The target is an alpha-L-arabinofuranosidase B arabinose-binding domain-containing protein from an unclassified Rotaria, and the sequence used may be just one domain of it.

Target sequence: MAAEESRFTLIFTIFFENIYRSSIYFNKKIYIRSFNETRYLSALILDSAASQTSVTMSQIDRSLFLITNPLDKKSFENDCSAIYISVLTVPGYDTYLRHEKRRIKLGKNDQSILFEQDATFKLLTSKINKDMVVFQSTNIPESYIAIDTDTRAVLMLTHLEEIPLNIDSLDQRFLFILNFNE

The site centers on a largely hydrophobic helical stretch, where target F8, I11, F12, F15, F16, I19 and Y20 follow the charged R7. Target F26, N69, F76, E77 and C80 also border the site. The binder is a 73-residue helical minibinder.

Starting binder: MLFTLKELEVIKDIFDPVIEQAPYDSGQDGLDAMTKYVEENKNEDEKKIFKRFAKNFKKVIDAFDALEKKEKQ

Folding the sequences together gives this model.
């Protein structure tokens, strides 16, 4: 083993590893499934609200999404080791997963700062299962996308008081499985 | 910022020979060495990939330098 790494090598390695981890997900078409149920994120007007902006965890339908560069370009500056992303519907490529009033919805990018922040998530990944993820809000503290326990279909931005040490230990309503459709 | 795996291979092929020549005491000195290596050894497509990487890497270097300065206060 060589002597202690230089500062250049350390900084490069941290950044390169972050980009490498991010590239696993970059520009990938996916289905998003609940961890412990066979429910898929669906962008359908079949949600009880009957809105084209609705998303729901569905037992019978699934929608294709694209993981893309975060709309909030400054998110990276807050934590250079984190994976920041936005999630875009594949048909049309024009609506993004975003939170609004603690509800998870789809919206068109109006290029406002608020929208860009609402539609940018920190992706927390499992070291054991790279397909298992948690979506953390970047603009609402300590808040995460979760399946609502009452409806089992509605998605909410939900507060957790404890800092997650390891996402594998989180309540399963926060855990999603990415199914890659290449 | 996201890169493809092929783009990351280009960046690694620049980094590896640079660190073989010397350890660098600062991120900026290492970045300058990579920049020189790219200008001397790489084609235009590879230069474009590196320029995009370097822009983002510079921000990371600056962030680490700022954090270190805070810790010494």
């Amino acid at each position: 083993m060589a002597a202690e790494e230089s500062r250049f090598t350390l900084i490069f390695t941290i950044f390169f590893e972050n980009i490498y981890r991010s590239s696993i997900y970059f520009n990938k078409k996916i289905y998003i499934r609940s961890f412990n149920e066979t429910r898929y994120l669906s962008a359908l007007i079949l949600d009880s609200a009957a809105s084209q902006t609705s998303v729901t965890m569905s037992q019978i339908d699934r929608s294709l999404f694209l993981i893309t560069n975060p709309l909030d370009k400054k998110s990276f500056e807050n934590d250079c080791s984190a994976i920041y992303i936005s999630v875009l519907t594949v048909p049309g490529y024009d609506t993004y997963l975003r939170h609004e009033k603690r509800r998870i919805k789809l919206g068109k990018n109006d290029q406002s700062i608020l929208f860009e922040q609402d539609a940018t998530f920190k992706l927390l990944t499992s070291k054991i299962n790279k397909d298992m993820v948690v979506f953390q809000s970047t603009n609402i503290p300590e808040s995460y996308i979760a399946i609502d326990t009452d409806t089992r279909a509605v998605l909410m931005l939900t507060h957790l008081e404890e800092i997650p040490l390891n996402i594998d230990s989180l309540d399963q309503r926060f855990l999603f499985i990415l199914n890659f459709n290449e | 910022m996201l890169f493809t795996l092929k783009e990351l291979e280009v960046i690694k092929d620049i980094f590896d020979p640079v660190i073989e020549q010397a350890p660098y005491d600062s991120g900026q000195d290492g970045l300058d060495a990579m920049t020189k290596y790219v200008e001397e050894n790489k084609n235009e497509d590879e230069k474009k990939i590196f320029k995009r990487f370097a822009k983002n890497f510079k921000k990371v270097i600056d962030a680490f330098d700022a954090l270190e300065k805070k810790e010494k206060q």

All structures and binding effects here are computed, and none is measured. Each candidate makes one or more replacements in the reference, the best binder so far, and is compared with it.

Is N56->Q positive, negative or null for affinity? Null, the prediction suggests. In helix 3, binder N56 rests against target F15, and the longer glutamine also reaches target F76. The extra reach brings no evident gain, so the starting binder remains the reference.

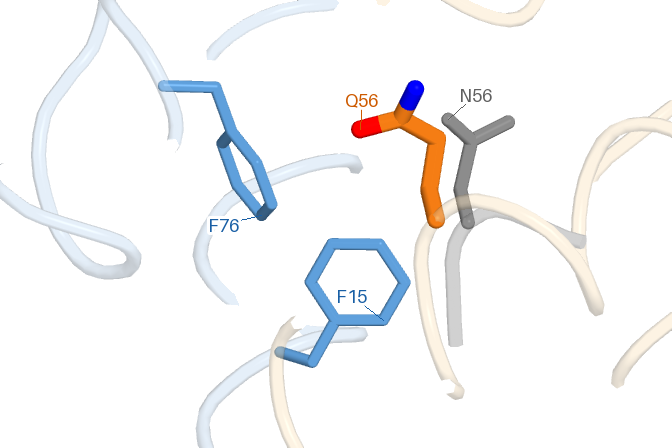
N56->Q beside target F15 and F76, with the old side chain in gray, the new one in orange and target residues in blue. Here and below, any dashes link polar atoms that lie close in one sampled model; some don't hold up in repeat predictions, and the text doesn't count them.

Could L8->A weaken the interaction? Unlikely; it is predicted to strengthen it. Binder L8, in helix 1, touches target F16, I19 and Y20, while alanine keeps only F16. Elsewhere, binder L2 gains a backbone hydrogen bond to target N69, T4 meets target F26, and K59 meets target E77. A smaller side chain may let the binder settle more favorably. This candidate becomes the reference.

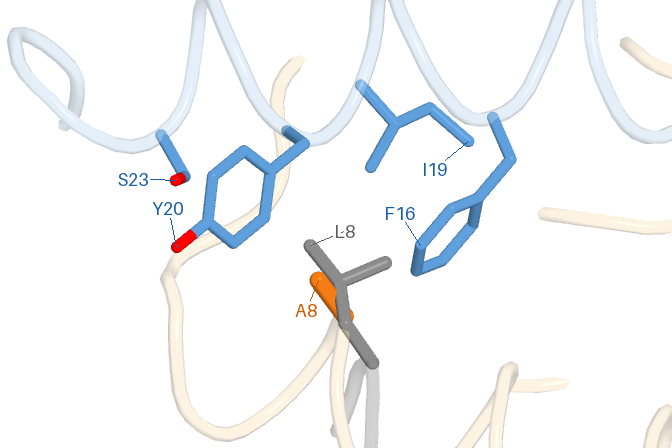
L8->A with target F16, I19, Y20 and S23.

After L2->M, S26->E and N56->Q together, does the binder hold the target more or less avidly? Apparently neither; modelled binding is about the same. In the N-terminal loop, methionine keeps leucine's contacts with target F26 and N69 and adds S22, Y25 and I85. Binder loop position 26 only grazes target F8 either way, and Q56 again reaches target F76. Despite the broader contact, none of these is kept.

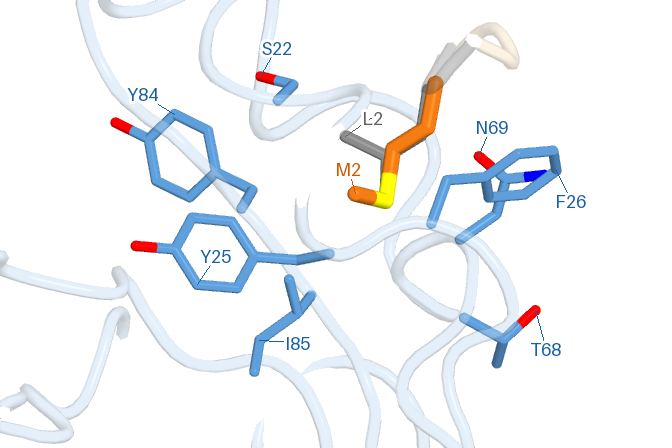
L2->M with target S22, Y25, F26, T68, N69, Y84 and I85.

Does combining Y24->E, F57->Q and F64->L enhance binding? No, predicted binding falls sharply. Binder loop residue Y24 lies against target F8 and makes a backbone hydrogen bond to S6, whereas glutamate has no lasting contact. In helix 3, F57 spans target F8, I11, F12 and F15, but glutamine retains only F12. L64 keeps target I11 while losing I14 and the backbone hydrogen bond to R7. The pose also shifts. Stripping aromatic rings from a hydrophobic interface is a plausible cause, though no single replacement can be blamed.

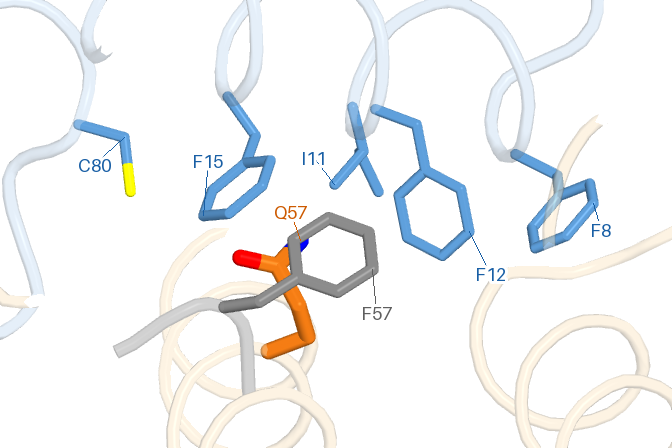
F57->Q with target F8, I11, F12, F15 and C80.

Should E7->Y be considered a gain-of-binding replacement? No, it is expected to lose a great deal of binding. Neither side chain at this helix 1 position touches the target steadily. Binder V60 loses target F76, but the contacts do not explain so large a drop.

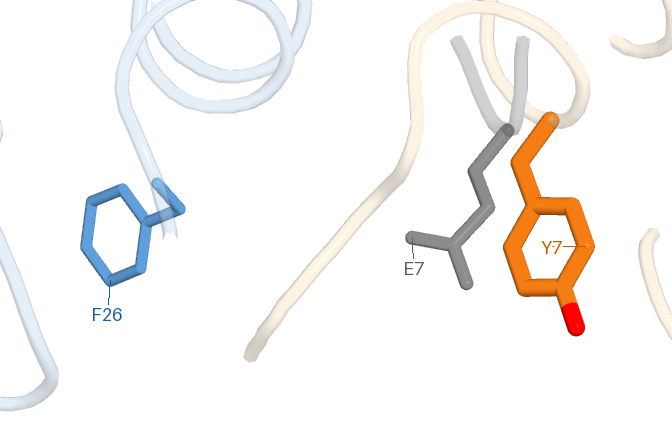
E7->Y with target F26.

Should F53->G be avoided? Yes, computed binding drops steeply. Binder F53, in helix 3, nestles among target F12, F15 and I19, while glycine hardly reaches F15. Binder I11 also loses target F12 and F16. Removing the ring probably leaves a hollow in the hydrophobic packing, and glycine may loosen the helix.

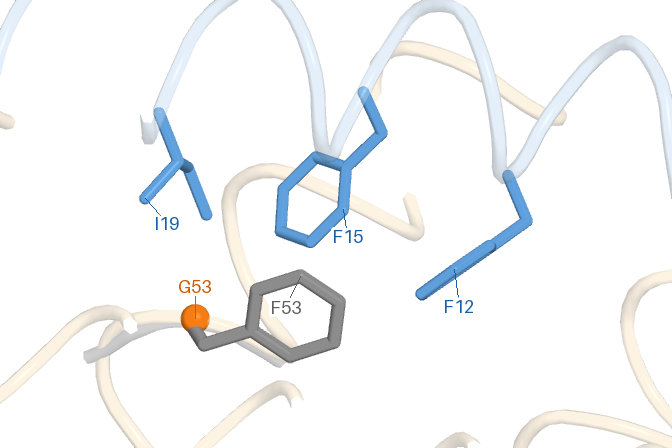
F53->G with target F12, F15 and I19.

Would M34->P rate as positive, negative or null for affinity? Negative, by prediction. Binder M34 reaches from helix 2 to target F8, and proline makes no stable contact. Binder I11 also parts from target F12. Proline cannot donate a helical backbone hydrogen bond, so distortion may add to the lost packing.

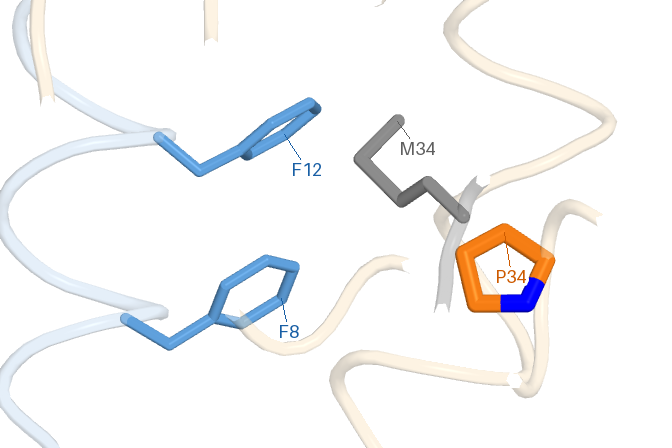
M34->P with target F8 and F12.

Could F15->Y, N56->Q and F64->D together weaken the interaction? Unlikely; the modelled interaction is stronger. In helix 1, binder Y15 keeps target F8 and F12 but gives up T9, while Q56 adds target F76. D64 still touches target I11 and trades phenylalanine's I14 contact and backbone hydrogen bond to R7 for a salt bridge with R7. Binder D65 loses its own bridge to that arginine. An acid suits this charged edge, but the gain belongs to the combination, which becomes the reference.

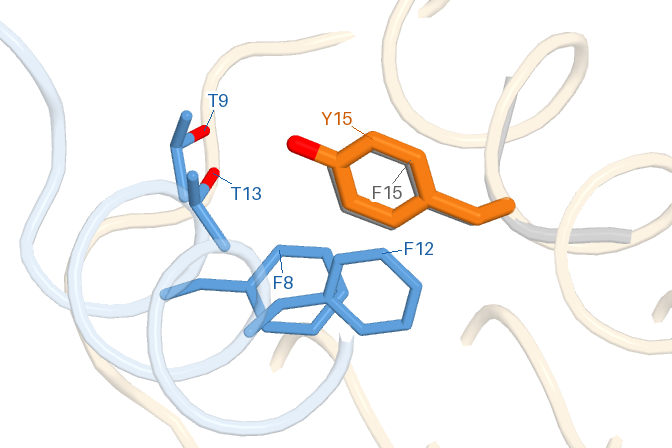
F15->Y with target F8, T9, F12 and T13.

After G30->M, is the target bound more or less avidly? Much less avidly, the model suggests. Binder G30, in helix 2, merely brushes target F8. Methionine reaches target F12, but binder I11 loses that ring, Y15 loses target F8, and A8 moves from target F16 to Y20. The added bulk seems to displace existing packing.

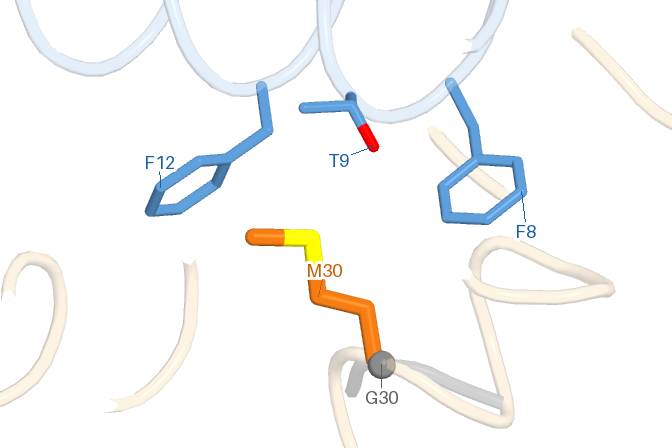
G30->M with target F8, T9 and F12.

Does F53->W enhance binding? No, it greatly reduces predicted binding. Tryptophan keeps target F12 and F15 but misses I19, and binder Q56 and K59 both lose target F76. The larger ring system probably fits this space poorly, so aromatic character alone is not enough.

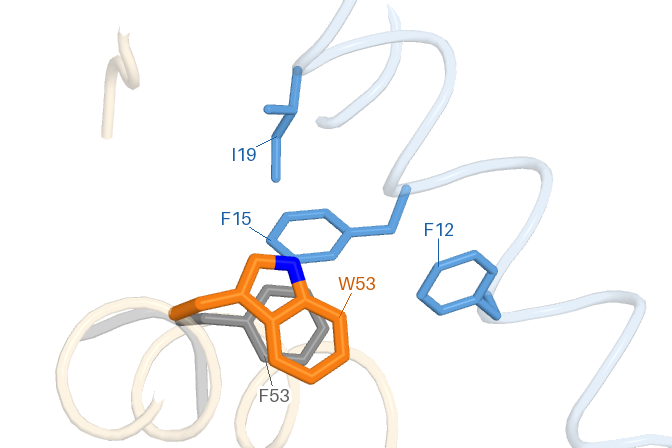
F53->W with target F12, F15 and I19.

Is I11->L a gain-of-binding replacement? No, the computed loss is large. Binder I11, in helix 1, sits against target F12 and F16, whereas leucine touches F16 and I19. The two side chains are equally large and similarly hydrophobic, which suggests that isoleucine's branching is what fits it against F12.

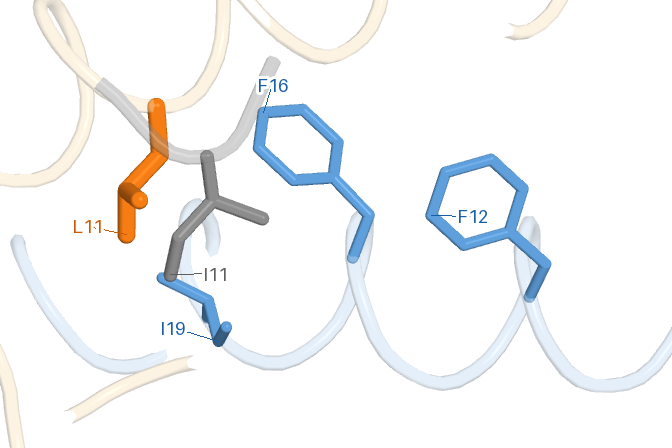
I11->L with target F12, F16 and I19.

Should F53->I be avoided? Yes, binding is expected to be far weaker. Isoleucine holds target F15 and I19 but not F12, which binder I11 loses too. A new hydrogen bond from binder Y15 to target T13 does not make up for it. With glycine, tryptophan and isoleucine all faring badly, the position appears to need phenylalanine's particular size and shape.

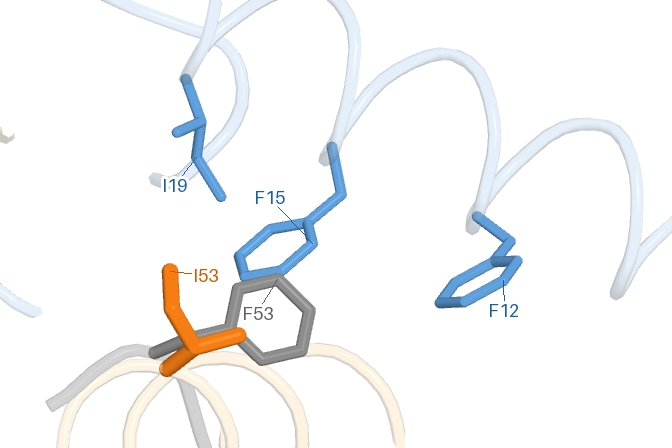
F53->I with target F12, F15 and I19.

Is Y15->F positive, negative or null for affinity? Most likely null, as modelled. Phenylalanine keeps target F8 and F12 and regains T9, so the hydroxyl seems dispensable, and the reference keeps Y15. Since N56->Q alone was also neutral, F64->D is the likeliest source of the earlier combined gain, although it is never tested by itself.

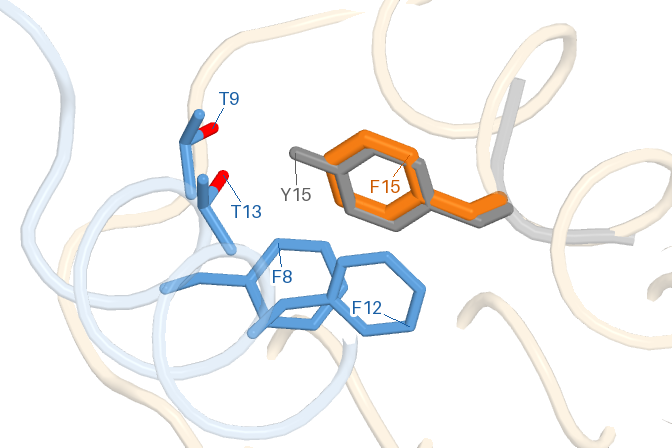
Y15->F with target F8, T9, F12 and T13.

Could F3->L weaken the interaction? Yes, it is predicted to. Both side chains at this binder loop position touch target I19. Farther away, binder M1 loses target N69 and K59 loses its salt bridge with target E77, while Q56 gains a hydrogen bond to the backbone of target C80. The smaller side chain may seat the binder differently, but the local contact does not explain the decline.

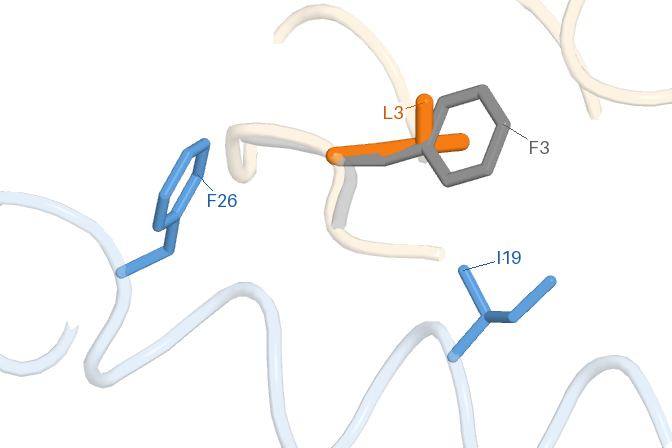
F3->L with target I19 and F26.

After I11->Q, does the binder hold on more or less avidly? Far less avidly, according to the prediction. Glutamine loses target F16 and scarcely touches F12, and binder Y24 loses its backbone hydrogen bond to target S6. A polar amide is probably a poor partner for these rings.

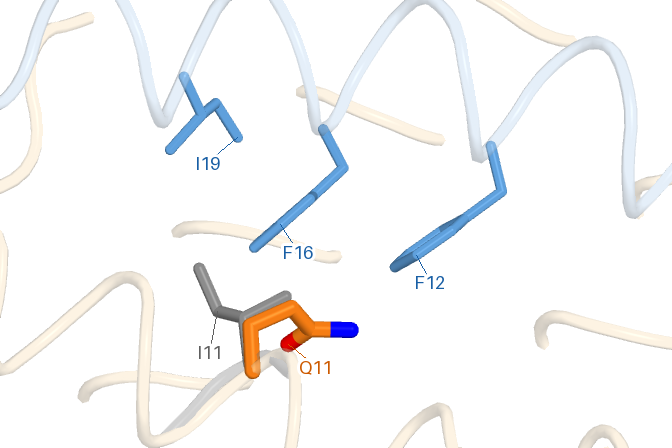
I11->Q with target F12, F16 and I19.

Does I11->K enhance binding? No, predicted binding is far worse. The model cannot place this candidate with confidence, so its contacts are uncertain. A charge beside target F12 and F16 is presumably costly, and lysine, like leucine and glutamine, lacks isoleucine's shape.

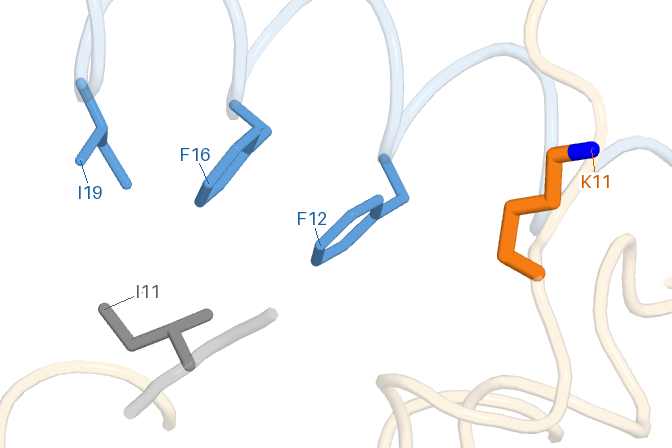
I11->K laid onto the reference's pose, with target F12, F16 and I19.

Should K59->T be considered a gain-of-binding replacement? Yes, it gains binding in the model. Binder K59, in helix 3, lies against target F76 and E77 and forms a salt bridge with the latter. Threonine gives up E77, keeps F76 and adds C80. Compact packing may be worth more here than an ion pair on a long, flexible side chain. This candidate becomes the reference.

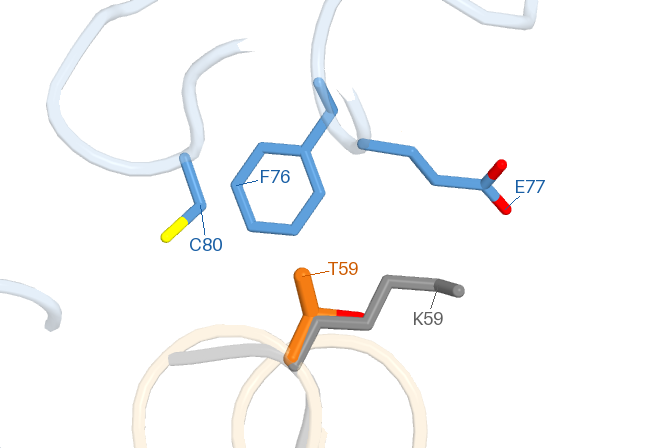
K59->T with target F76, E77 and C80.

That reference is the best design overall, carrying L8->A, F15->Y, N56->Q, K59->T and F64->D. It is predicted to bind far better than the starting binder, with a confidently modelled interface.

Final binder: MLFTLKEAEVIKDIYDPVIEQAPYDSGQDGLDAMTKYVEENKNEDEKKIFKRFAKQFKTVIDADDALEKKEKQ

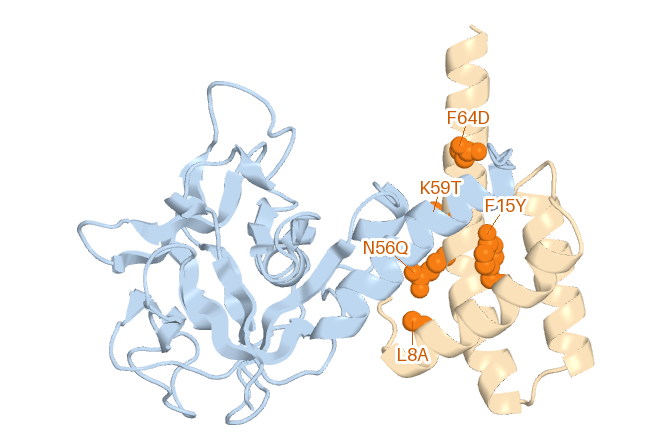
The whole final complex, with the target in pale blue, the binder in pale orange and side chains that differ from the start as orange spheres.

For this target, the predictions favor closely fitted hydrophobic side chains along its aromatic helix. Binder I11 against target F12 and F16, and binder F53 against target F12, F15 and I19, tolerate none of the replacements tried. Binder position 15 accepts phenylalanine or tyrosine, and F3 and M34 are worth keeping. So are Y24 and F57, though the evidence for them comes from a combined change. Small residues are favored at binder positions 8 and 30, threonine at 59 near target F76 and C80, and probably aspartate at 64 beside target R7.

The predictions argue against polar or charged side chains among the target's rings, reshaping binder position 11 or 53, proline at 34, bulk at 30 and tyrosine at 7. Additional contacts alone do not reliably improve predicted binding.